User: Here is the target, a DUF3368 domain-containing protein from Spirochaetota: MIIIADSSPLIALAILDQLQLLTHYFDNVFIPYAVYEEVCSDDKPHYKKLKIFLTEKVVDVKNKYMVIALNERIDMGESQAITLALESNADFILLDDLKARKTAIRYGLKVIGSLGILLSAKKEGKIKSLSDVIQILMKNNIRLSDKIISDVLKEAGEID

And here is the starting binder, a 64-residue minibinder: NLKKAYILLEAIYRLYLLRYRSSNDDDDGDDDDDDDDIYDFLMGANAKELKEEYQELKEEIEKQ

This is the structural model for those sequences.
């Protein structure tokens, strides 16, 4: 399975030291150049581990006109990630931003978020407490709605 | 292996169902109403495909 990753979920997984979950579930993980610049610049948190993880995973986007059109509504990293996912016939795109997720769905892409990867890891027994993982994300300024948290924890079997 | 793919696809399917219901509750106040209708349709189609995929994986696992 092939997944194209956006910046926000990569940062979330880097905060958790769980980037290896992507290569656990997917045979191929790729990013566009805009995502690499957003997460691997020297002034970015966790850039060193992200550079190591993203070595040889950058793929150039070819359809520059689609990127420009998408960039009217969503940011550049998301615009290139969606375009790359379409060009490469990716099985999934990793997106957390609601507007970007809706855009990807309209183009027929199957979307996974950070919490989808983490819920799968919890169900597989690779994560002991999804509640603790979510607290770490919120302490690192990752915004999550109370409804999404409740729904995910219920699905994980951590609350009723 | 097939088991980890099954667990992943089933987890994504369960989150798609939650997002589909939440989207219906939250989107009535949005300015892009026809986009929401198309979004809901495509989310349902994607959830159906995910369910079919992980059910096929379950059958393959059971043959082992």
């Amino acid at each position: 399975m092939i997944i194209i990753a956006d910046s926000s979920p990569l940062i979330a997984l880097a905060i958790l030291d769980q980037l290896q979950l992507l290569t656990h579930y997917f045979d191929n993980v790729f990013i566009p150049y805009a995502v690499y610049e957003e997460v691997c610049s020297d002034d970015k948190p966790h850039y060193k581990k992200l550079k190591i993880f993203l070595t040889e995973k950058v793929v150039d986007v070819k359809n520059k006109y689609m990127v420009i059109a998408l960039n009217e509504r969503i940011d550049m990293g998301e615009s290139q990630a969606i375009t790359l996912a379409l060009e490469s016939n990716a099985d999934f795109i990793l997106l957390d931003d609601l507007k970007a997720r809706k855009t990807a769905i309209r183009y027929g892409l199957k979307v996974i978020g950070s919490l989808g990867i983490l819920l799968s890891a919890k169900k597989e027994g690779k994560i002991k407490s999804l509640s603790d993982v979510i607290q770490i994300l919120m302490k690192n300024n990752i915004r999550l709605s109370d409804k999404i948290i409740s729904d995910v924890l219920k699905e994980a079997g951590e609350i009723d | 292996n097939l088991k980890k793919a099954y667990i992943l696809l089933e987890a994504i399917y369960r989150l798609y169902l939650l997002r589909y219901r939440s989207s219906n509750d939250d989107d009535d106040g949005d300015d892009d109403d026809d986009d929401d209708d198309i979004y809901d349709f495509l989310m349902g189609a994607n959830a159906k495909e995910l369910k079919e995929e992980y059910q096929e994986l379950k059958e393959e696992i059971e043959k082992q």

Where do they meet?

Advisor: The binder's first helix lies along target residues including Tyr25, Phe92, Leu119, Ser120 and Val152. Its second meets the target's Ile105, Arg106 and Lys110. Every structure and binding effect here is computed, not measured. Mutations are always in the binder, and the best design so far is the baseline.

User: Real talk, are arginine in place of Lys4 and threonine in place of Ile12 bad news for binding?

Advisor: No, the prediction is neutral, so the baseline stays. Arg4 lies against the target's His24 and Tyr25 as lysine does. The smaller Thr12 only grazes target Phe92 and Ile112, a loss this design seems to tolerate.

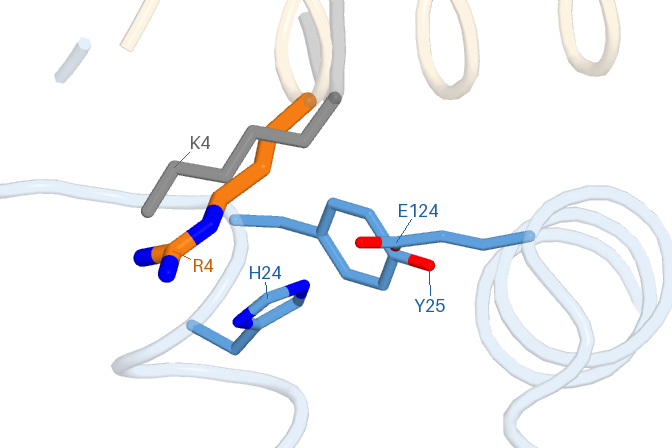
Arginine in place of Lys4 near target His24 and Tyr25, with the old side chain gray, the new one orange and target residues blue. Only one of the repeated predictions is pictured each time, with dashes for its possible hydrogen bonds; only those that persist from model to model count as bonds in the text.

User: With arginine in place of Leu18 and methionine in place of Leu42, does the design bind less or more avidly?

Advisor: More avidly, as modelled, and it becomes the baseline. Leu18 touches only the target's Asp151; arginine also forms a salt bridge with Glu155, despite the nearby positive Lys154. Met42 keeps leucine's contacts with target Ile105 and Arg106. The bridge is a plausible cause, but neither mutation is tried alone.

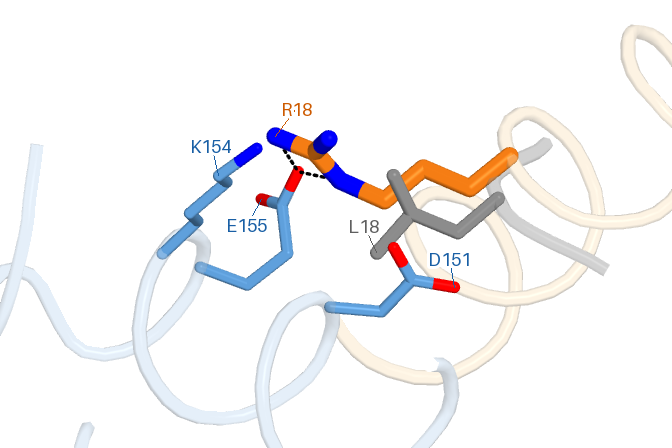
Arginine in place of Leu18, beside target Asp151, Lys154 and Glu155.

User: Will proline in place of Lys4, arginine in place of Leu8 and histidine in place of Asp35 let the binder engage more strongly?

Advisor: No, far less strongly in the prediction, which finds no reliable pose. Leu8 normally nestles against the target's aromatic Tyr25 and Phe26, probably a poor home for a charge. Proline may also disturb the helix, and histidine removes the acid paired with target Arg106.

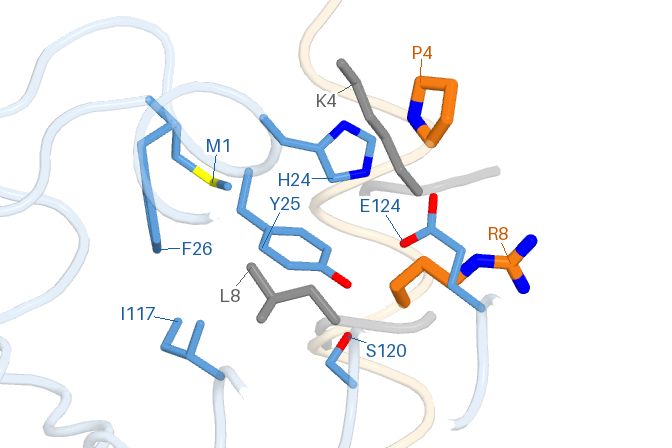
Arginine in place of Leu8 and proline in place of Lys4, near target His24, Tyr25 and Phe26.

User: Are valine in place of Ala11, phenylalanine in place of Leu15 and lysine in place of Arg19 bad news?

Advisor: Yes, predicted binding suffers. Val11 and Phe15 keep their predecessors' contacts, including target Leu119, while Lys19 finds no lasting partner. The binder's Leu8 loses its hydrogen bond to target Ser120, so the extra bulk may nudge the helix away.

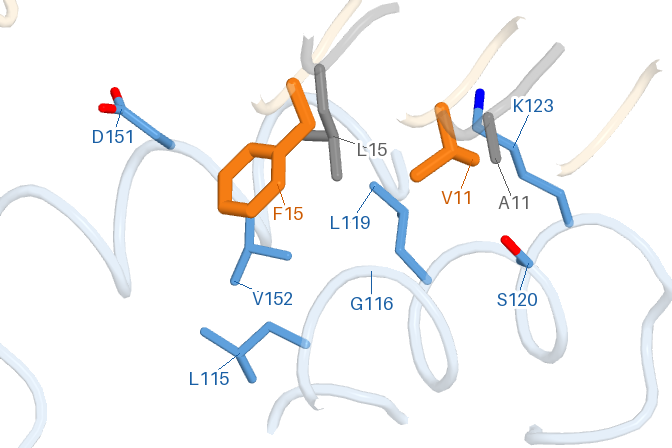
Phenylalanine in place of Leu15 and valine in place of Ala11, near target Leu119, Ser120 and Val152.

User: Does leucine in place of Ile7, with aspartate in place of Asn46, make binding less or more avid?

Advisor: Much less avid, by the prediction. Ile7 touches the target's Ser120, Lys123 and Glu124, whereas leucine reaches only Glu124. Asp46 lacks asparagine's amide hydrogens and loses the hydrogen bond to the target's Leu109 backbone. Either loss could matter.

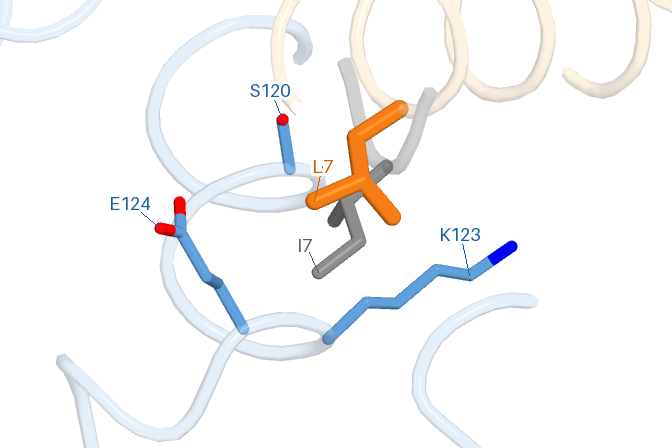
Leucine in place of Ile7, beside target Ser120, Lys123 and Glu124.

User: Will glutamate in place of Asn46 and tyrosine in place of Leu50 strengthen engagement?

Advisor: No, it is predicted to be far weaker. Tyr50 keeps leucine's contacts with target Phe92 and Lys110 and adds a hydrogen bond to the Val111 backbone. Glu46, however, loses asparagine's hydrogen bond and hardly meets the target. Both designs with an acid at 46 fare badly, suggesting that negative charge is unwelcome there.

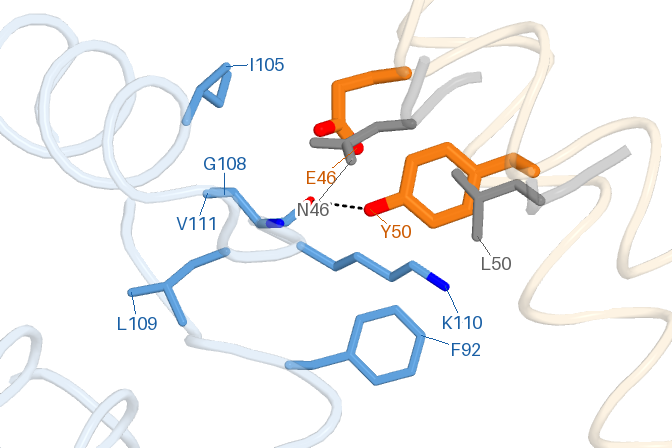
Tyrosine in place of Leu50 and glutamate in place of Asn46, near target Phe92, Leu109 and Lys110.

User: Real talk, are proline in place of Leu9, leucine in place of Asp28 and serine in place of Met42 bad news?

Advisor: Yes, predicted binding falls steeply, with no dependable pose. Proline could kink the helix where Leu9 meets target Phe92, and serine is probably too short to cover Ile105 and Arg106 as methionine does. Asp28, in the binder's loop, has little contact to lose.

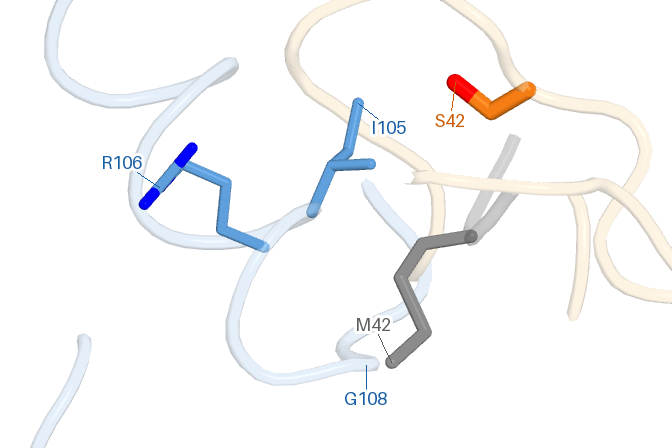
Serine in place of Met42, laid onto the baseline's pose near target Ile105 and Arg106.

User: Is the design with proline in place of Leu9 and valine in place of Asp26 less or more avid?

Advisor: Far less avid in the prediction, again without a credible pose. Asp26 has no stable target contact, so suspicion falls on proline, which cannot donate the backbone hydrogen bond a helix needs.

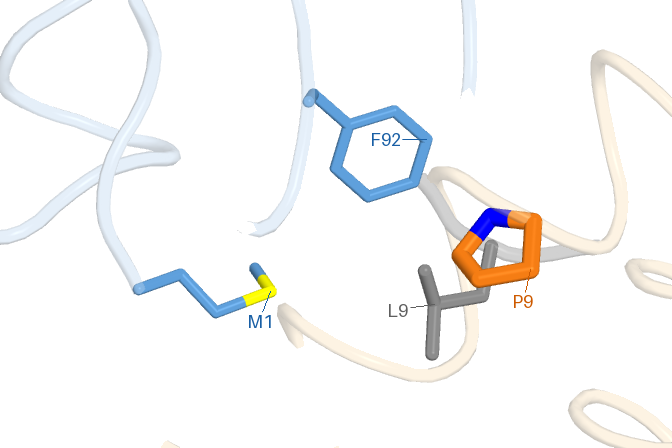
Proline in place of Leu9, near target Met1 and Phe92.

User: Will tyrosine in place of Lys4, glutamine in place of Arg18 and leucine in place of Arg19 make it engage more strongly?

Advisor: No, modelled binding is much weaker and no pose is trustworthy. Lys4 normally hydrogen-bonds to the target's His24 backbone, and glutamine cannot replace Arg18's salt bridge to Glu155. Three positive charges also leave an already acidic binder, so the cause is unresolved.

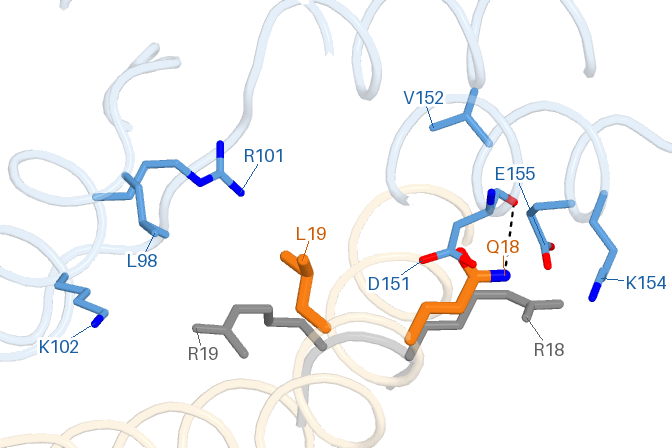
Glutamine in place of Arg18 and leucine in place of Arg19, near target Arg101, Lys102 and Glu155.

User: Do threonine in place of Ile12, phenylalanine in place of Leu15 and serine in place of Asp30 spell trouble?

Advisor: Yes, predicted binding drops. Thr12 loosens its hold on target Ile112, and position 30 makes no lasting contact either way. Phe15 trades target Leu119 for Leu115 and Gly116, and the binder's Leu8 again loses Ser120. Since Thr12 is tolerated earlier, the bulky ring is the likelier problem.

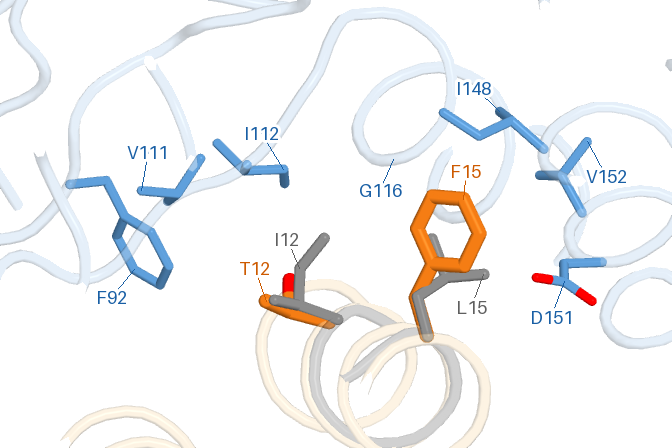
Phenylalanine in place of Leu15 and threonine in place of Ile12, near target Ile112, Gly116 and Val152.

User: Less or more avid with leucine in place of Tyr16, tryptophan in place of Ser22 and phenylalanine in place of Met42?

Advisor: Less avid, as computed. Leu16 loses tyrosine's packing and backbone hydrogen bond with target Val111, and Trp22 rests on target Lys147 without serine's hydrogen bond. Phe42 keeps methionine's partners and adds Gly108, so the lost hydrogen bonds may be the cost.

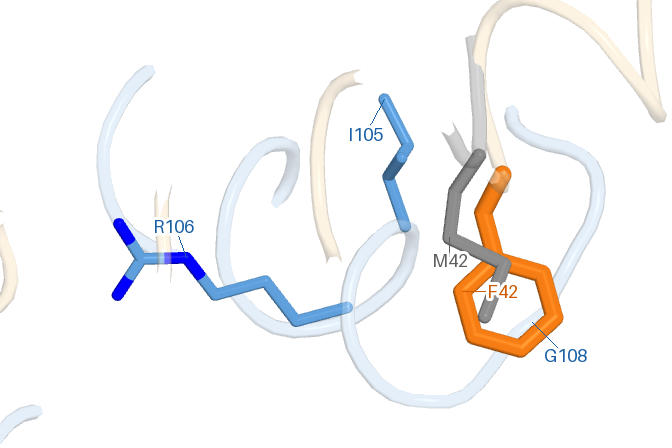
Phenylalanine in place of Met42, beside target Ile105, Arg106 and Gly108.

User: Will aspartate in place of Met42 and tryptophan in place of Glu49 tighten the hold?

Advisor: No, the predicted hold weakens, and the binder shifts. Short, charged Asp42 only brushes target Ile105, whose greasy side chain probably suits methionine better. Trp49 leans on target Phe92 and Lys110 but gives up glutamate's salt bridge to that lysine.

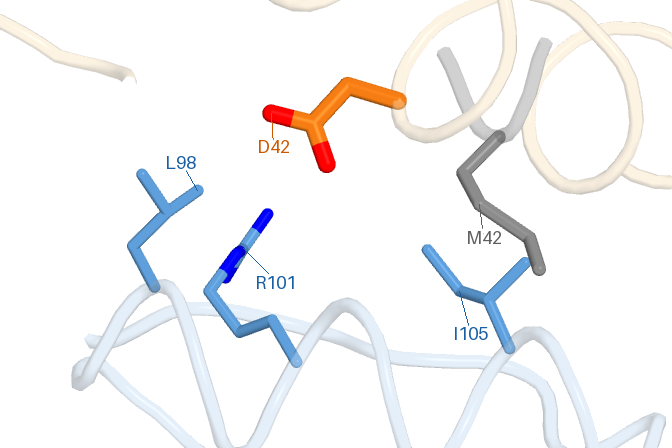
Aspartate in place of Met42 near target Arg101 and Ile105, with the old binder laid onto the new pose.

User: Real talk, are tyrosine in place of Glu10 and glutamate in place of Asp34 bad news?

Advisor: No, the prediction is neutral, and the baseline stays. Tyr10 loses the salt bridge to target Lys123, and position 34 goes from slight contact to none that lasts. That bridge may be dispensable, or offset by a new one from binder Arg14 to target Glu155.

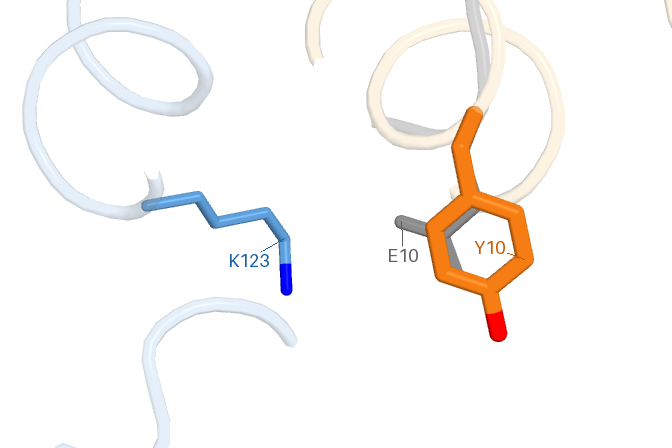
Tyrosine in place of Glu10, near target Lys123.

User: Do glutamate in place of Leu8 and serine in place of Glu10 make it bind less or more avidly?

Advisor: Far less avidly in the prediction, with no convincing pose. The previous design manages without Glu10, which points to position 8. Glutamate, like arginine, would put a charge against the target's Tyr25 and Phe26.

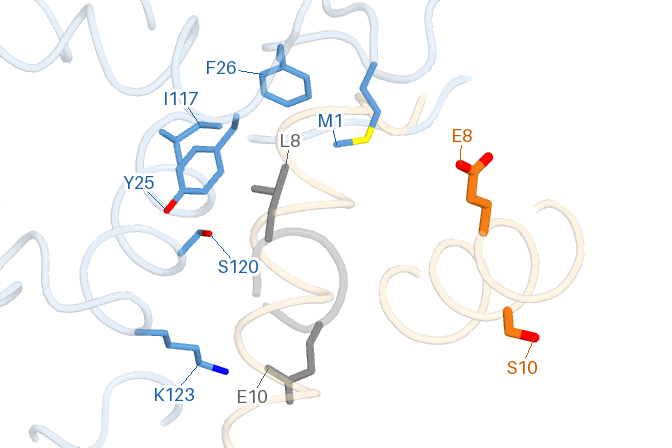
Glutamate in place of Leu8 and serine in place of Glu10, laid onto the baseline's pose near target Tyr25, Phe26 and Lys123.

User: Will glutamine in place of Arg19, glutamate in place of Asp35 and leucine in place of Asn46 strengthen engagement?

Advisor: Yes, it is predicted to be stronger, and this becomes the baseline. Gln19 removes a positive charge near target Lys102. The longer Glu35 bridges to target Arg73 as well as Arg106. Leu46 swaps asparagine's hydrogen bond for packing against target Ile105, Gly108 and Leu109, suggesting that this patch welcomes a nonpolar group. The three mutations share the credit.

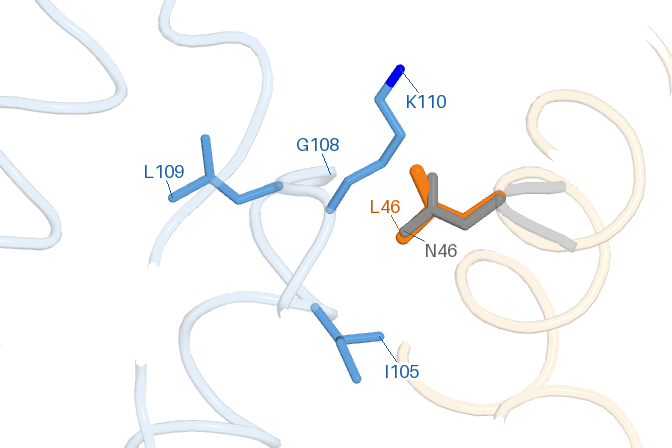
Leucine in place of Asn46, beside target Ile105, Gly108 and Leu109.

User: Are methionine in place of Leu8 and arginine in place of Glu35 bad news?

Advisor: No, predicted binding is about level, so the baseline holds. Met8 keeps target Tyr25 and Phe26 and adds Met1 and Ile112. Arg35 loses both salt bridges, though binder Asp36 picks up target Arg106, perhaps compensating.

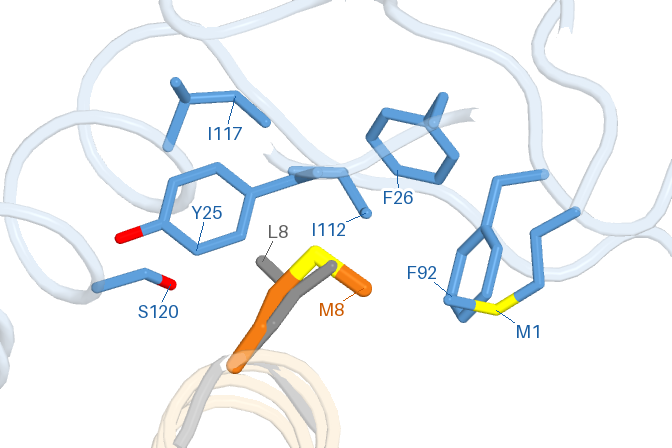
Methionine in place of Leu8, near target Met1, Tyr25, Phe26 and Ile112.

User: Less or more avid with methionine in place of Ile7, alanine in place of Leu9 and aspartate in place of Glu35?

Advisor: Less avid, as modelled. Met7 loses target Ser120, Ala9 falls short of Phe92, and Asp35 gives up both salt bridges. Each thins the interface, and their effects cannot be separated.

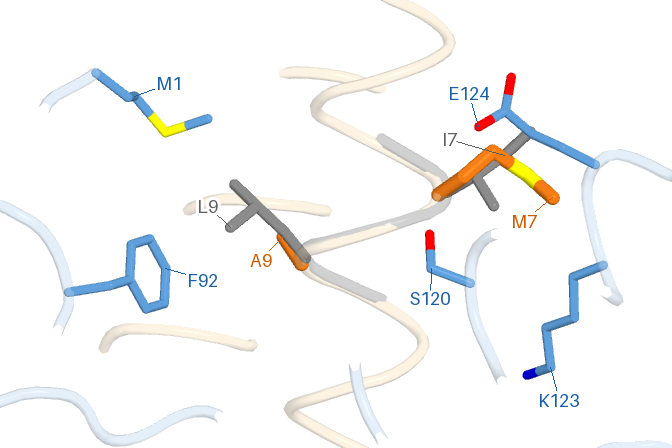
Methionine in place of Ile7 and alanine in place of Leu9, near target Phe92, Ser120 and Lys123.

User: Which design is best overall?

Advisor: The baseline carrying Arg18, Gln19, Glu35, Met42 and Leu46. It is predicted to bind far better than the start, with a confidently modelled interface: NLKKAYILLEAIYRLYLRQYRSSNDDDDGDDDDDEDDIYDFMMGALAKELKEEYQELKEEIEKQ

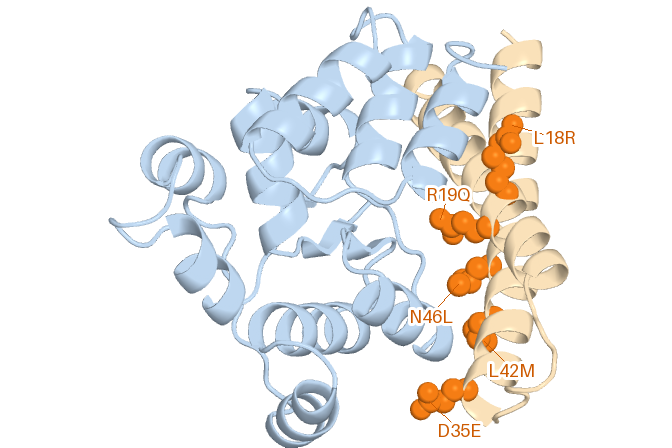
The final complex, with the target pale blue, the binder pale orange and side chains that differ from the start as orange spheres.

User: What does this target want from a binder?

Advisor: The predictions favor two helices with well-fitted nonpolar faces, though every design changes several positions, so each preference is an inference. On the first, they favor leucine or methionine at 8 against target Tyr25 and Phe26, Ile7 by Ser120, Leu9 on Phe92, and compact Ala11 and Leu15 by Leu119. On the second, they favor Met42 and Leu46 around target Ile105.

Among polar contacts, they favor Tyr16 on the target's Val111 backbone, Arg18 toward Glu155, neutral Gln19, and Glu49 toward Lys110. Glu35 suits target Arg73 and Arg106 but, like Glu10, looks replaceable. They disfavor proline in the first helix, charge at 8, phenylalanine at 15, short polar side chains at 42 and acids at 46.